# Varying a nanobody against a DUF1871 protein

The target is a DUF1871 domain-containing protein from Bacillales.

Target sequence: MRKELQTNLQFVDVLNEWDPFHLKNGDYDTEIADTIQAVHELNDPSKLAKRIQAIYEFSFEKIIPMNSCLKVAEELLMIKENESCSL

Starting nanobody, numbered sequentially along the chain: QVQLVETGGGLVQAGGSLRLSCAASGNISSFNRMGWYRQAPGKQRELVAAITDDGFPEYADSVQGRFTISRDNAKNAVYLQMNSLTPEDTAVYFCNARRVINYETGESIDYWGQGTQVTVSS

Backbone model:
Amino acid sequence: MRKELQTNLQFVDVLNEWDPFHLKNGDYDTEIADTIQAVHELNDPSKLAKRIQAIYEFSFEKIIPMNSCLKVAEELLMIKENESCSL
Amino acid sequence: QVQLVETGGGLVQAGGSLRLSCAASGNISSFNRMGWYRQAPGKQRELVAAITDDGFPEYADSVQGRFTISRDNAKNAVYLQMNSLTPEDTAVYFCNARRVINYETGESIDYWGQGTQVTVSS
């Protein structure tokens, strides 16, 4: 399996478990795809957290608290950084 | 106390272009997001485009590829370039600025301009 596909599946797993607006049956598919693209573009946790907040704010007109965005951004970047250690 | 003033609205034929400008009375780098909303008669106001303080733009599906939002911190202004206009784009366009005042709760303050009319004739 290619590393990129494996890593993206891990991002999807994290983001599917994250329900920042408590929608329970909410549809975040567009935001997840955009967030995964942002994870590949950004390496700084604060910049990624800000990007995640903006992505979700645009779709929902609600602001996820920055500390929640930072927590998920750090988790995603940890996964991305670990891909270089996988063989 | 923050004032937003829109300019650039008017009447244009379908397929034409307009450029909206929003001048702010405060330093726009202090806002987390600035954007453009529009409201057609009898409809709810809808978000059209937004740009973050670090320059990340986003667009509603209905305008993606036709509209471009930009900011110029030196001129303290935000712009909306509107190309390939259709009669469905006819609305009053409002500049919006948003400042987050509590990052733990997401509480924010929105500032609004008075709006500028855009009319697209068929």

Every structure and outcome here is a computed prediction, not an experimental measurement.

## 1. D54N

The change D54N, in CDR2, is predicted to be very harmful. The binder's Asp54 only grazes the target's Lys50, yet with asparagine the nanobody has no reliable placement. Losing a negative charge near that lysine may matter, but so faint a contact hardly explains the size of the loss. The starting design remains the incumbent, the best so far.

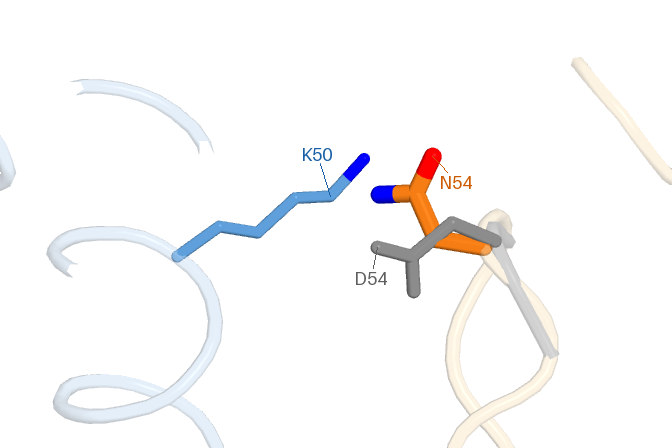
D54N near target Lys50, overlaid on the earlier pose, with the old side chain gray, the new one orange and target residues blue. Here and below, any dashes link polar atoms that lie close in one sampled model; the text goes by what most predictions agree on, which may be fewer bonds.

## 2. F56L

F56L brings a large predicted loss. In the incumbent, this CDR2 phenylalanine rests against Arg51 and Ile55 on a target helix, while the variant's position is uncertain. Leucine is still hydrophobic, so the site may need the broad, flat face of a ring.

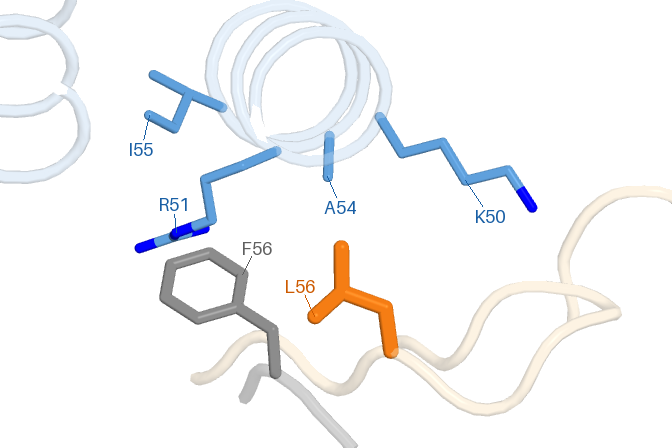
F56L beside target Lys50, Arg51, Ala54 and Ile55.

## 3. R98K

In CDR3, R98K is predicted to impair binding severely. The binder's Arg98 forms salt bridges with the target's Glu57 and Glu61, and lysine yields no dependable complex. The charge is the same, which suggests that arginine's reach and forked tip are needed to engage both carboxylates.

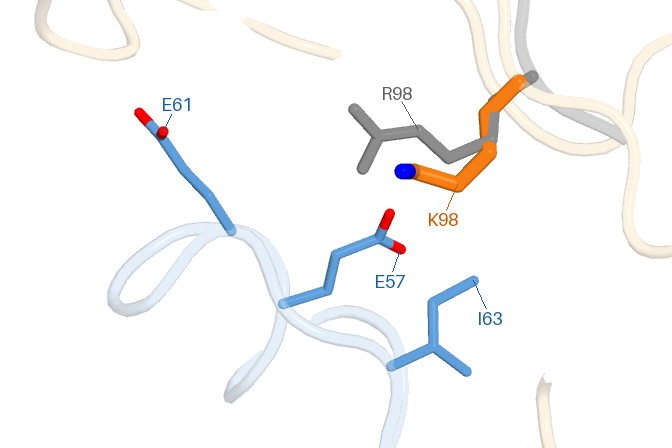
R98K with target Glu57, Glu61 and Ile63.

## 4. F56I and S108D

Together, F56I and S108D are predicted to be very harmful, and the docking becomes unreliable. The first removes the ring lying against the target's Arg51 and Ile55. The second puts a charge where CDR3 skims the target's hydrophobic Ile63. The result echoes F56L, though either change could be responsible.

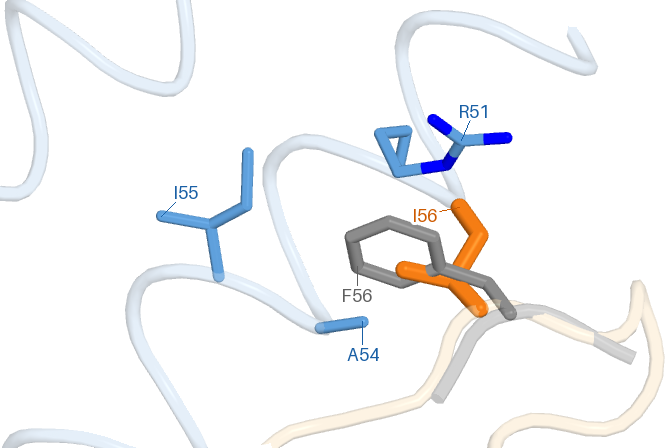
F56I overlaid on the earlier pose, near target Arg51, Ala54 and Ile55.

## 5. Y59K and G106Y

Pairing Y59K in CDR2 with G106Y in CDR3 gives a large predicted loss. The binder's Tyr59 only brushes the target's Phe58, and its Gly106 is similarly marginal at the target's Ile63. The variant has no trustworthy pose, and these light contacts do not reveal which change is at fault.

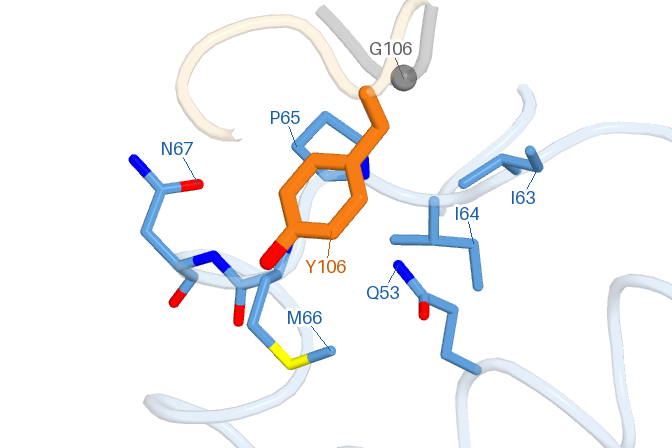
G106Y overlaid on the earlier pose, with target Gln53 and the stretch from Ile63 to Asn67.

## 6. G106N

On its own, G106N is predicted to be harmful. The glycine's slight contact with the target's Ile63 gives way to an uncertain binding arrangement. A polar amide may be a poor neighbor for that hydrocarbon side chain, or it may alter how CDR3 bends.

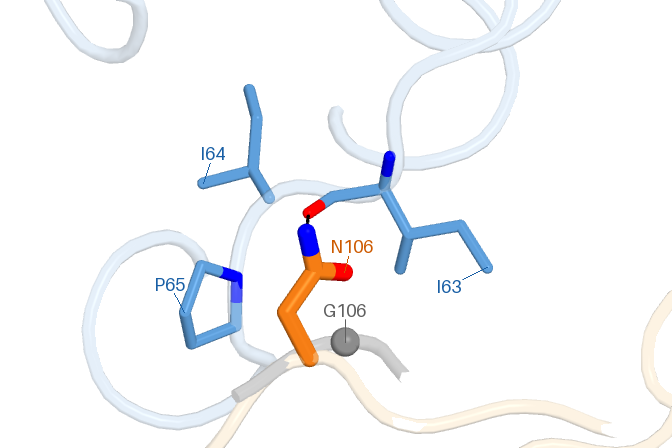
G106N next to target Ile63, Ile64 and Pro65.

## 7. A50I

A50I, in CDR2, is predicted to impair binding sharply. The binder's Ala50 sits against the target's Phe58, as does its framework residue Leu47. With isoleucine, no convincing fit emerges, probably because the branched side chain takes up room that the target's ring needs.

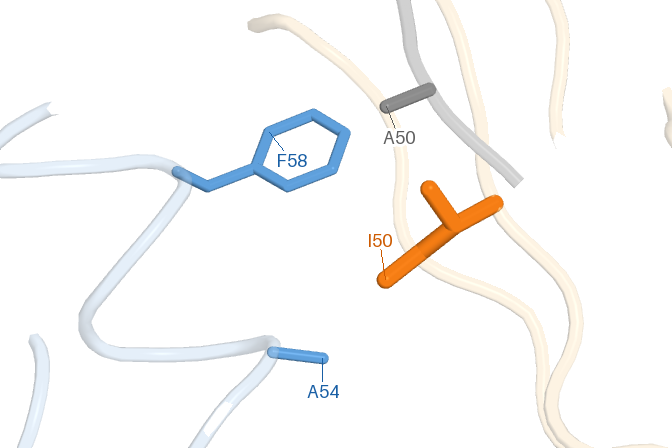
A50I with target Ala54 and Phe58.

## 8. E104D

The CDR3 change E104D is predicted to improve binding. Glutamate and aspartate both make only glancing contact with the target's Pro65 and Asn67, so the contacts do not explain the gain. The shorter side chain might suit the loop's shape. This variant becomes the incumbent.

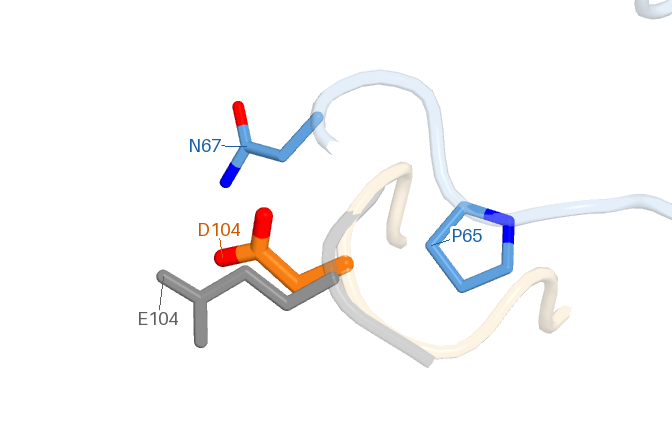
E104D near target Pro65 and Asn67.

## 9. A50V and E58Y

Combining A50V with E58Y produces a large predicted loss. The binder's Ala50 and Glu58, both in CDR2, lie against the target's Phe58, and enlarging them leaves the complex poorly defined. Crowding around that ring would agree with A50I, but the effects cannot be separated.

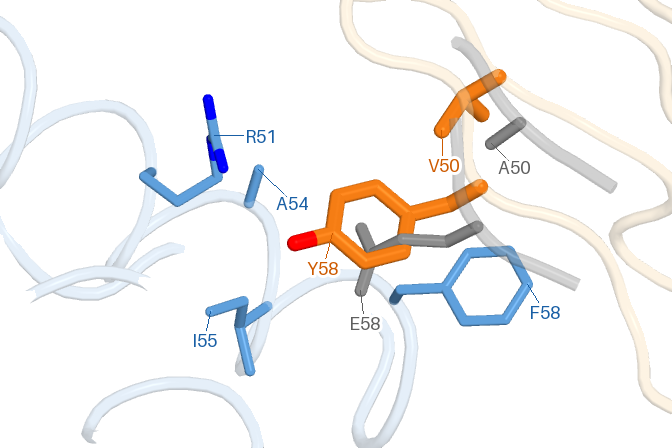
E58Y and A50V around target Arg51, Ala54, Ile55 and Phe58.

## 10. E58Q and G106P

E58Q and G106P together are predicted to be helpful. The binder's Gln58 keeps the contact with the target's Phe58 and adds a hydrogen bond to the backbone of the target's Ala54. Unlike a carboxylate, its amide can donate to a backbone carbonyl.

In CDR3, Pro106 settles against the target's Ile63, which glycine scarcely reached, and its nonpolar ring may also stiffen the loop. Either change could supply the gain, and both join E104D in the new incumbent.

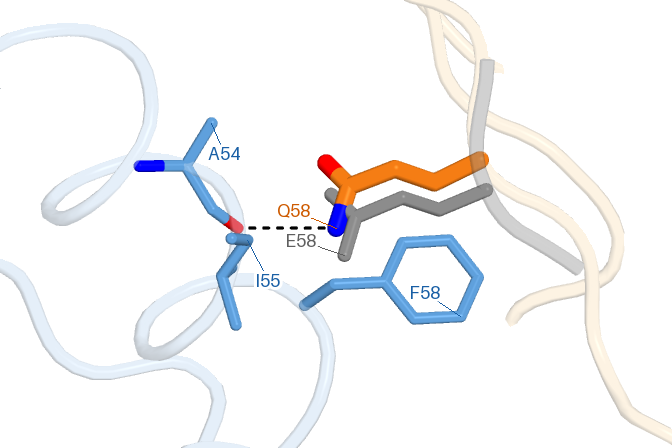
E58Q beside target Ala54, Ile55 and Phe58.

## 11. F56W

F56W is predicted to be harmless, with no clear gain. Tryptophan covers the target's Arg51, Ala54 and Ile55, just as the incumbent's phenylalanine does. Set beside the leucine result, this suggests that an aromatic face matters and extra ring area adds little. The binder keeps Phe56.

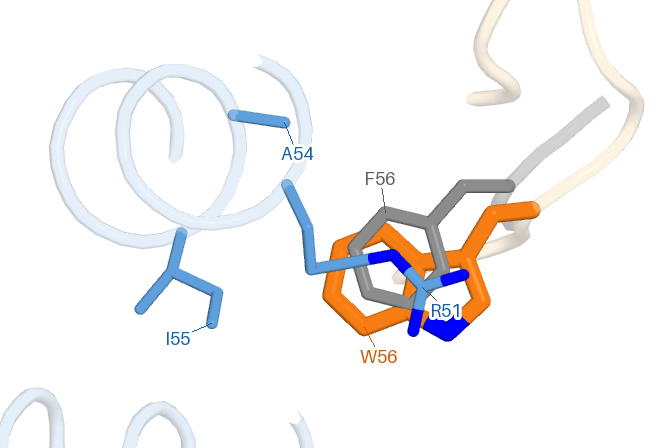
F56W against target Arg51, Ala54 and Ile55.

## 12. Q58N

Shortening the binder's amide side chain with Q58N is predicted to impair binding. Asparagine still meets the target's Phe58 but loses the hydrogen bond to the target's Ala54 backbone. It is probably too short to reach, so Gln58 stays.

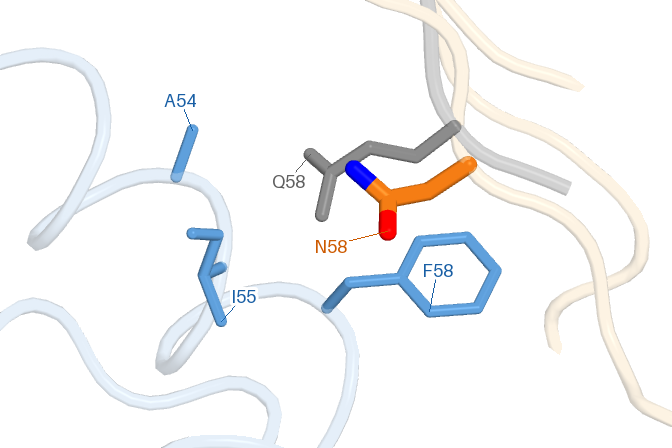
Q58N with target Ala54, Ile55 and Phe58.

## 13. A50Y

A large predicted loss follows from A50Y. Where alanine fits against the target's Phe58, tyrosine leaves the nanobody without a well-defined position. Aromatic rings can stack favorably, but there appears to be no space for another one here.

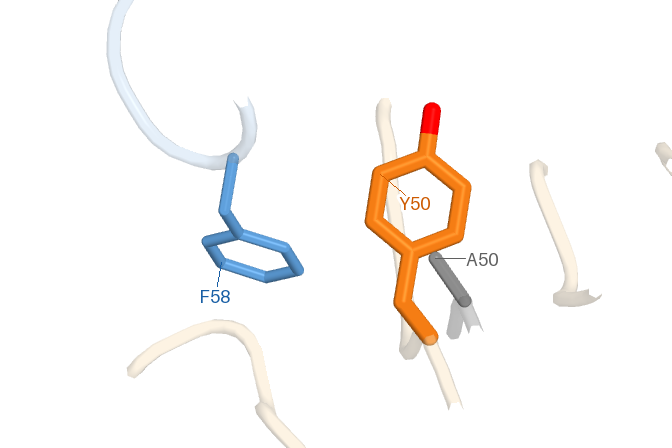
A50Y next to target Phe58.

## 14. R33E

Reversing a CDR1 charge with R33E is predicted to be very harmful. The incumbent's Arg33 lies along the target's Glu57 and forms salt bridges with both it and Glu61. The variant cannot be placed reliably, most likely because attraction to this acidic patch turns into repulsion.

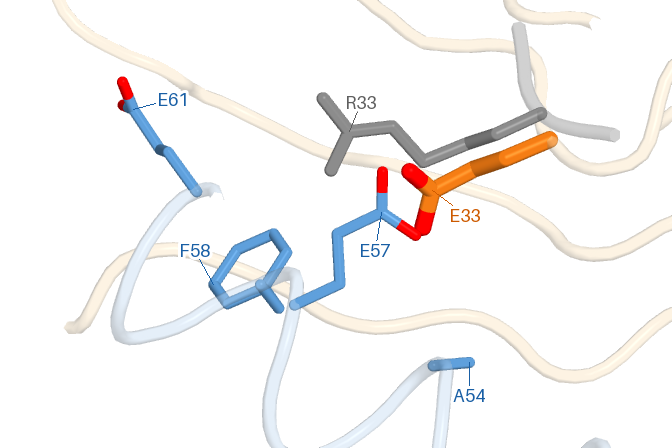
R33E with target Ala54, Glu57, Phe58 and Glu61.

## 15. A50R and T52Q

The CDR2 pair A50R and T52Q is predicted to impair binding greatly. Locally it looks attractive: the binder's Arg50 keeps contact with the target's Phe58 and forms salt bridges to Glu57 and Glu61. Its Gln52 leans on the target's Ala54, which threonine only grazed.

Elsewhere, however, the binder's Arg33 and Arg98 lose their bridges to Glu61, and its Phe56 leaves the target's Ile55. The new arginine may be competing for glutamates that already have partners, although T52Q could share the blame.

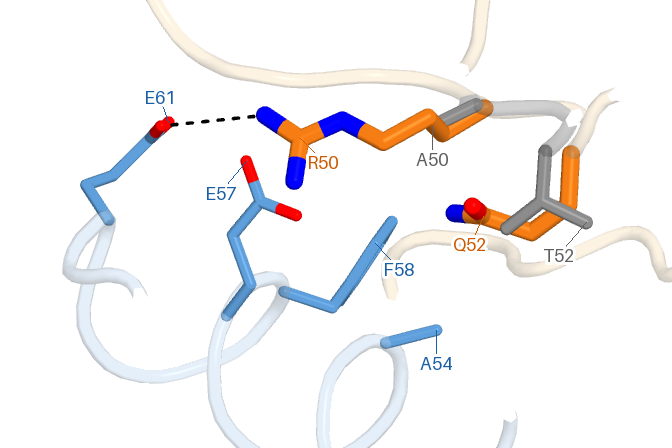
A50R and T52Q near target Ala54, Glu57, Phe58 and Glu61.

## 16. F56Y

Predicted binding is essentially unchanged by F56Y. Tyrosine stays against the target's Arg51 and Ile55, though it gives up phenylalanine's contact with Ala54. Again an aromatic ring seems sufficient, and the incumbent stands.

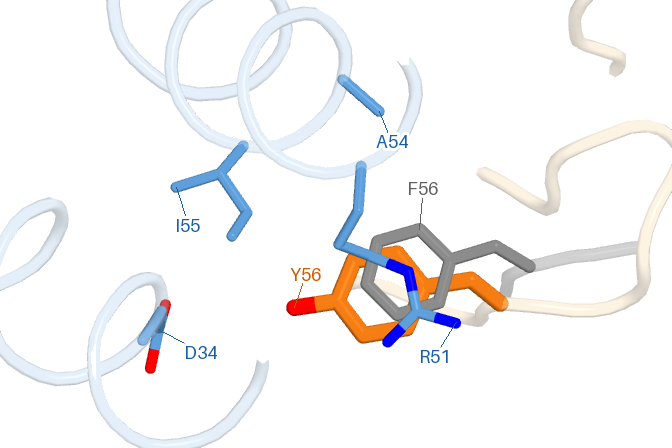
F56Y with target Asp34, Arg51, Ala54 and Ile55.

## 17. V100H

V100H, in CDR3, gives a predicted gain. The incumbent's valine makes only slight contact with the target's Ile63. Histidine nestles against Ile63 and Gln53 of the target and hydrogen-bonds to Gln53 and Glu57. A ring with polar nitrogens seems well suited to this partly oily, partly polar spot.

The binder's Tyr103 also gains a backbone hydrogen bond and close contact with the target's Asn67, while its Phe56 slips off the target's Ile55. The variant takes over as the incumbent.

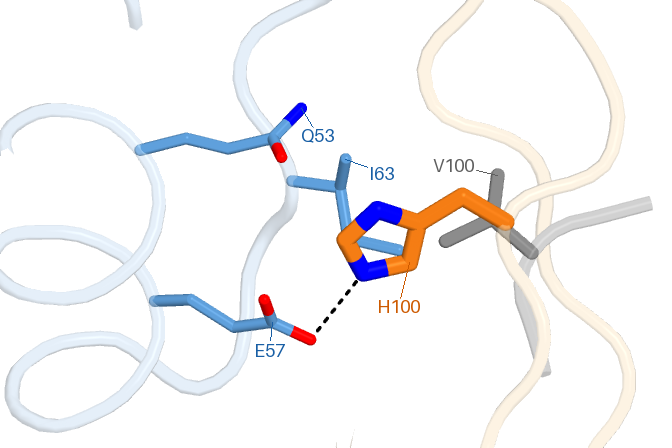
V100H among target Gln53, Glu57 and Ile63.

## 18. T105H

T105H is predicted to be neutral. Either side chain at this CDR3 position merely brushes the target's Pro65, suggesting a peripheral role. The binder's Phe56 regains contact with the target's Ile55, without a clear benefit, and Thr105 is retained.

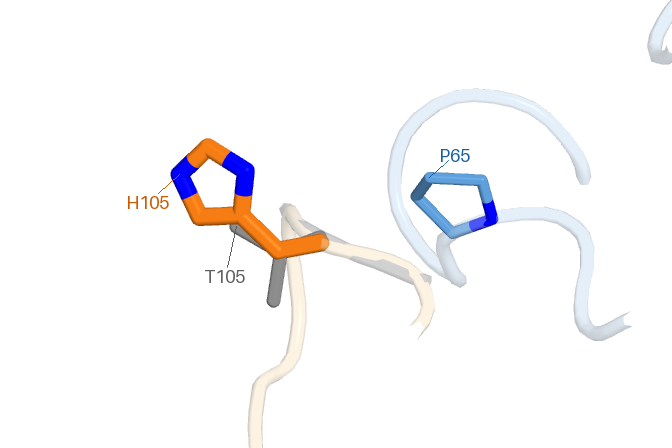
T105H beside target Pro65.

## 19. Y103S

Removing a CDR3 ring with Y103S is predicted to be harmless. Serine loses tyrosine's close fit against the target's Met66 and Asn67 but preserves the backbone-to-backbone hydrogen bonds to both. The binder's Phe56 again picks up the target's Ile55. The main chain probably does the important work at position 103, and with no gain the incumbent keeps its tyrosine.

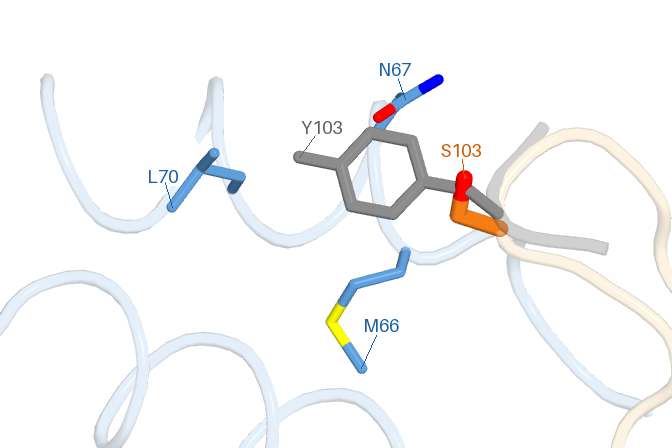
Y103S with target Met66, Asn67 and Leu70.

## What this target wants from a binder

The best design is variant 17, carrying E58Q, V100H, E104D and G106P. Its interface is modelled with confidence, and it is predicted to bind far better than the starting nanobody.

Final sequence: QVQLVETGGGLVQAGGSLRLSCAASGNISSFNRMGWYRQAPGKQRELVAAITDDGFPQYADSVQGRFTISRDNAKNAVYLQMNSLTPEDTAVYFCNARRHINYDTPESIDYWGQGTQVTVSS

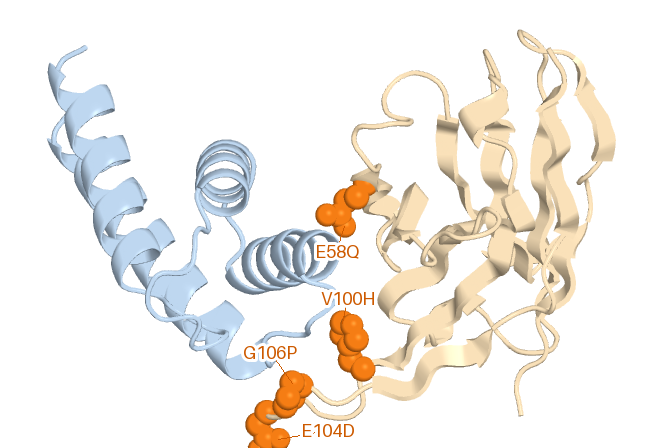
The whole final complex, with the target pale blue, the binder pale orange and the side chains that differ from the start as orange spheres.

The predictions favor arginines at binder positions 33 and 98, facing the target's Glu57 and Glu61, with the framework's Tyr37 also hydrogen-bonding to Glu61. Nearby, they favor the binder's His100, which combines hydrogen bonds to the target's Gln53 and Glu57 with contact at Ile63.

Around the target's Phe58, the preferred binder has a small alanine at 50, alongside Leu47, and a glutamine at 58 long enough to reach the target's Ala54 backbone. Binder position 56 calls for an aromatic ring against the target's Arg51, with phenylalanine, tyrosine and tryptophan faring alike. The binder's Asp53 forms a salt bridge with the target's Lys50, and its neighbor Asp54 appears worth keeping too.

Along CDR3, the predictions favor aspartate at 104 and backbone pairing from position 103 to the target's Met66 and Asn67, with some side-chain freedom at 103 and 105. Pro106 fits against the target's Ile63 and Pro65, though it was only tested together with E58Q.

The binder changes they disfavor are added bulk at 50, an aliphatic residue at 56, asparagine at 54, 58 or 106, an acid at 33 and lysine at 98. New salt bridges also deserve caution when they come at the cost of existing ones.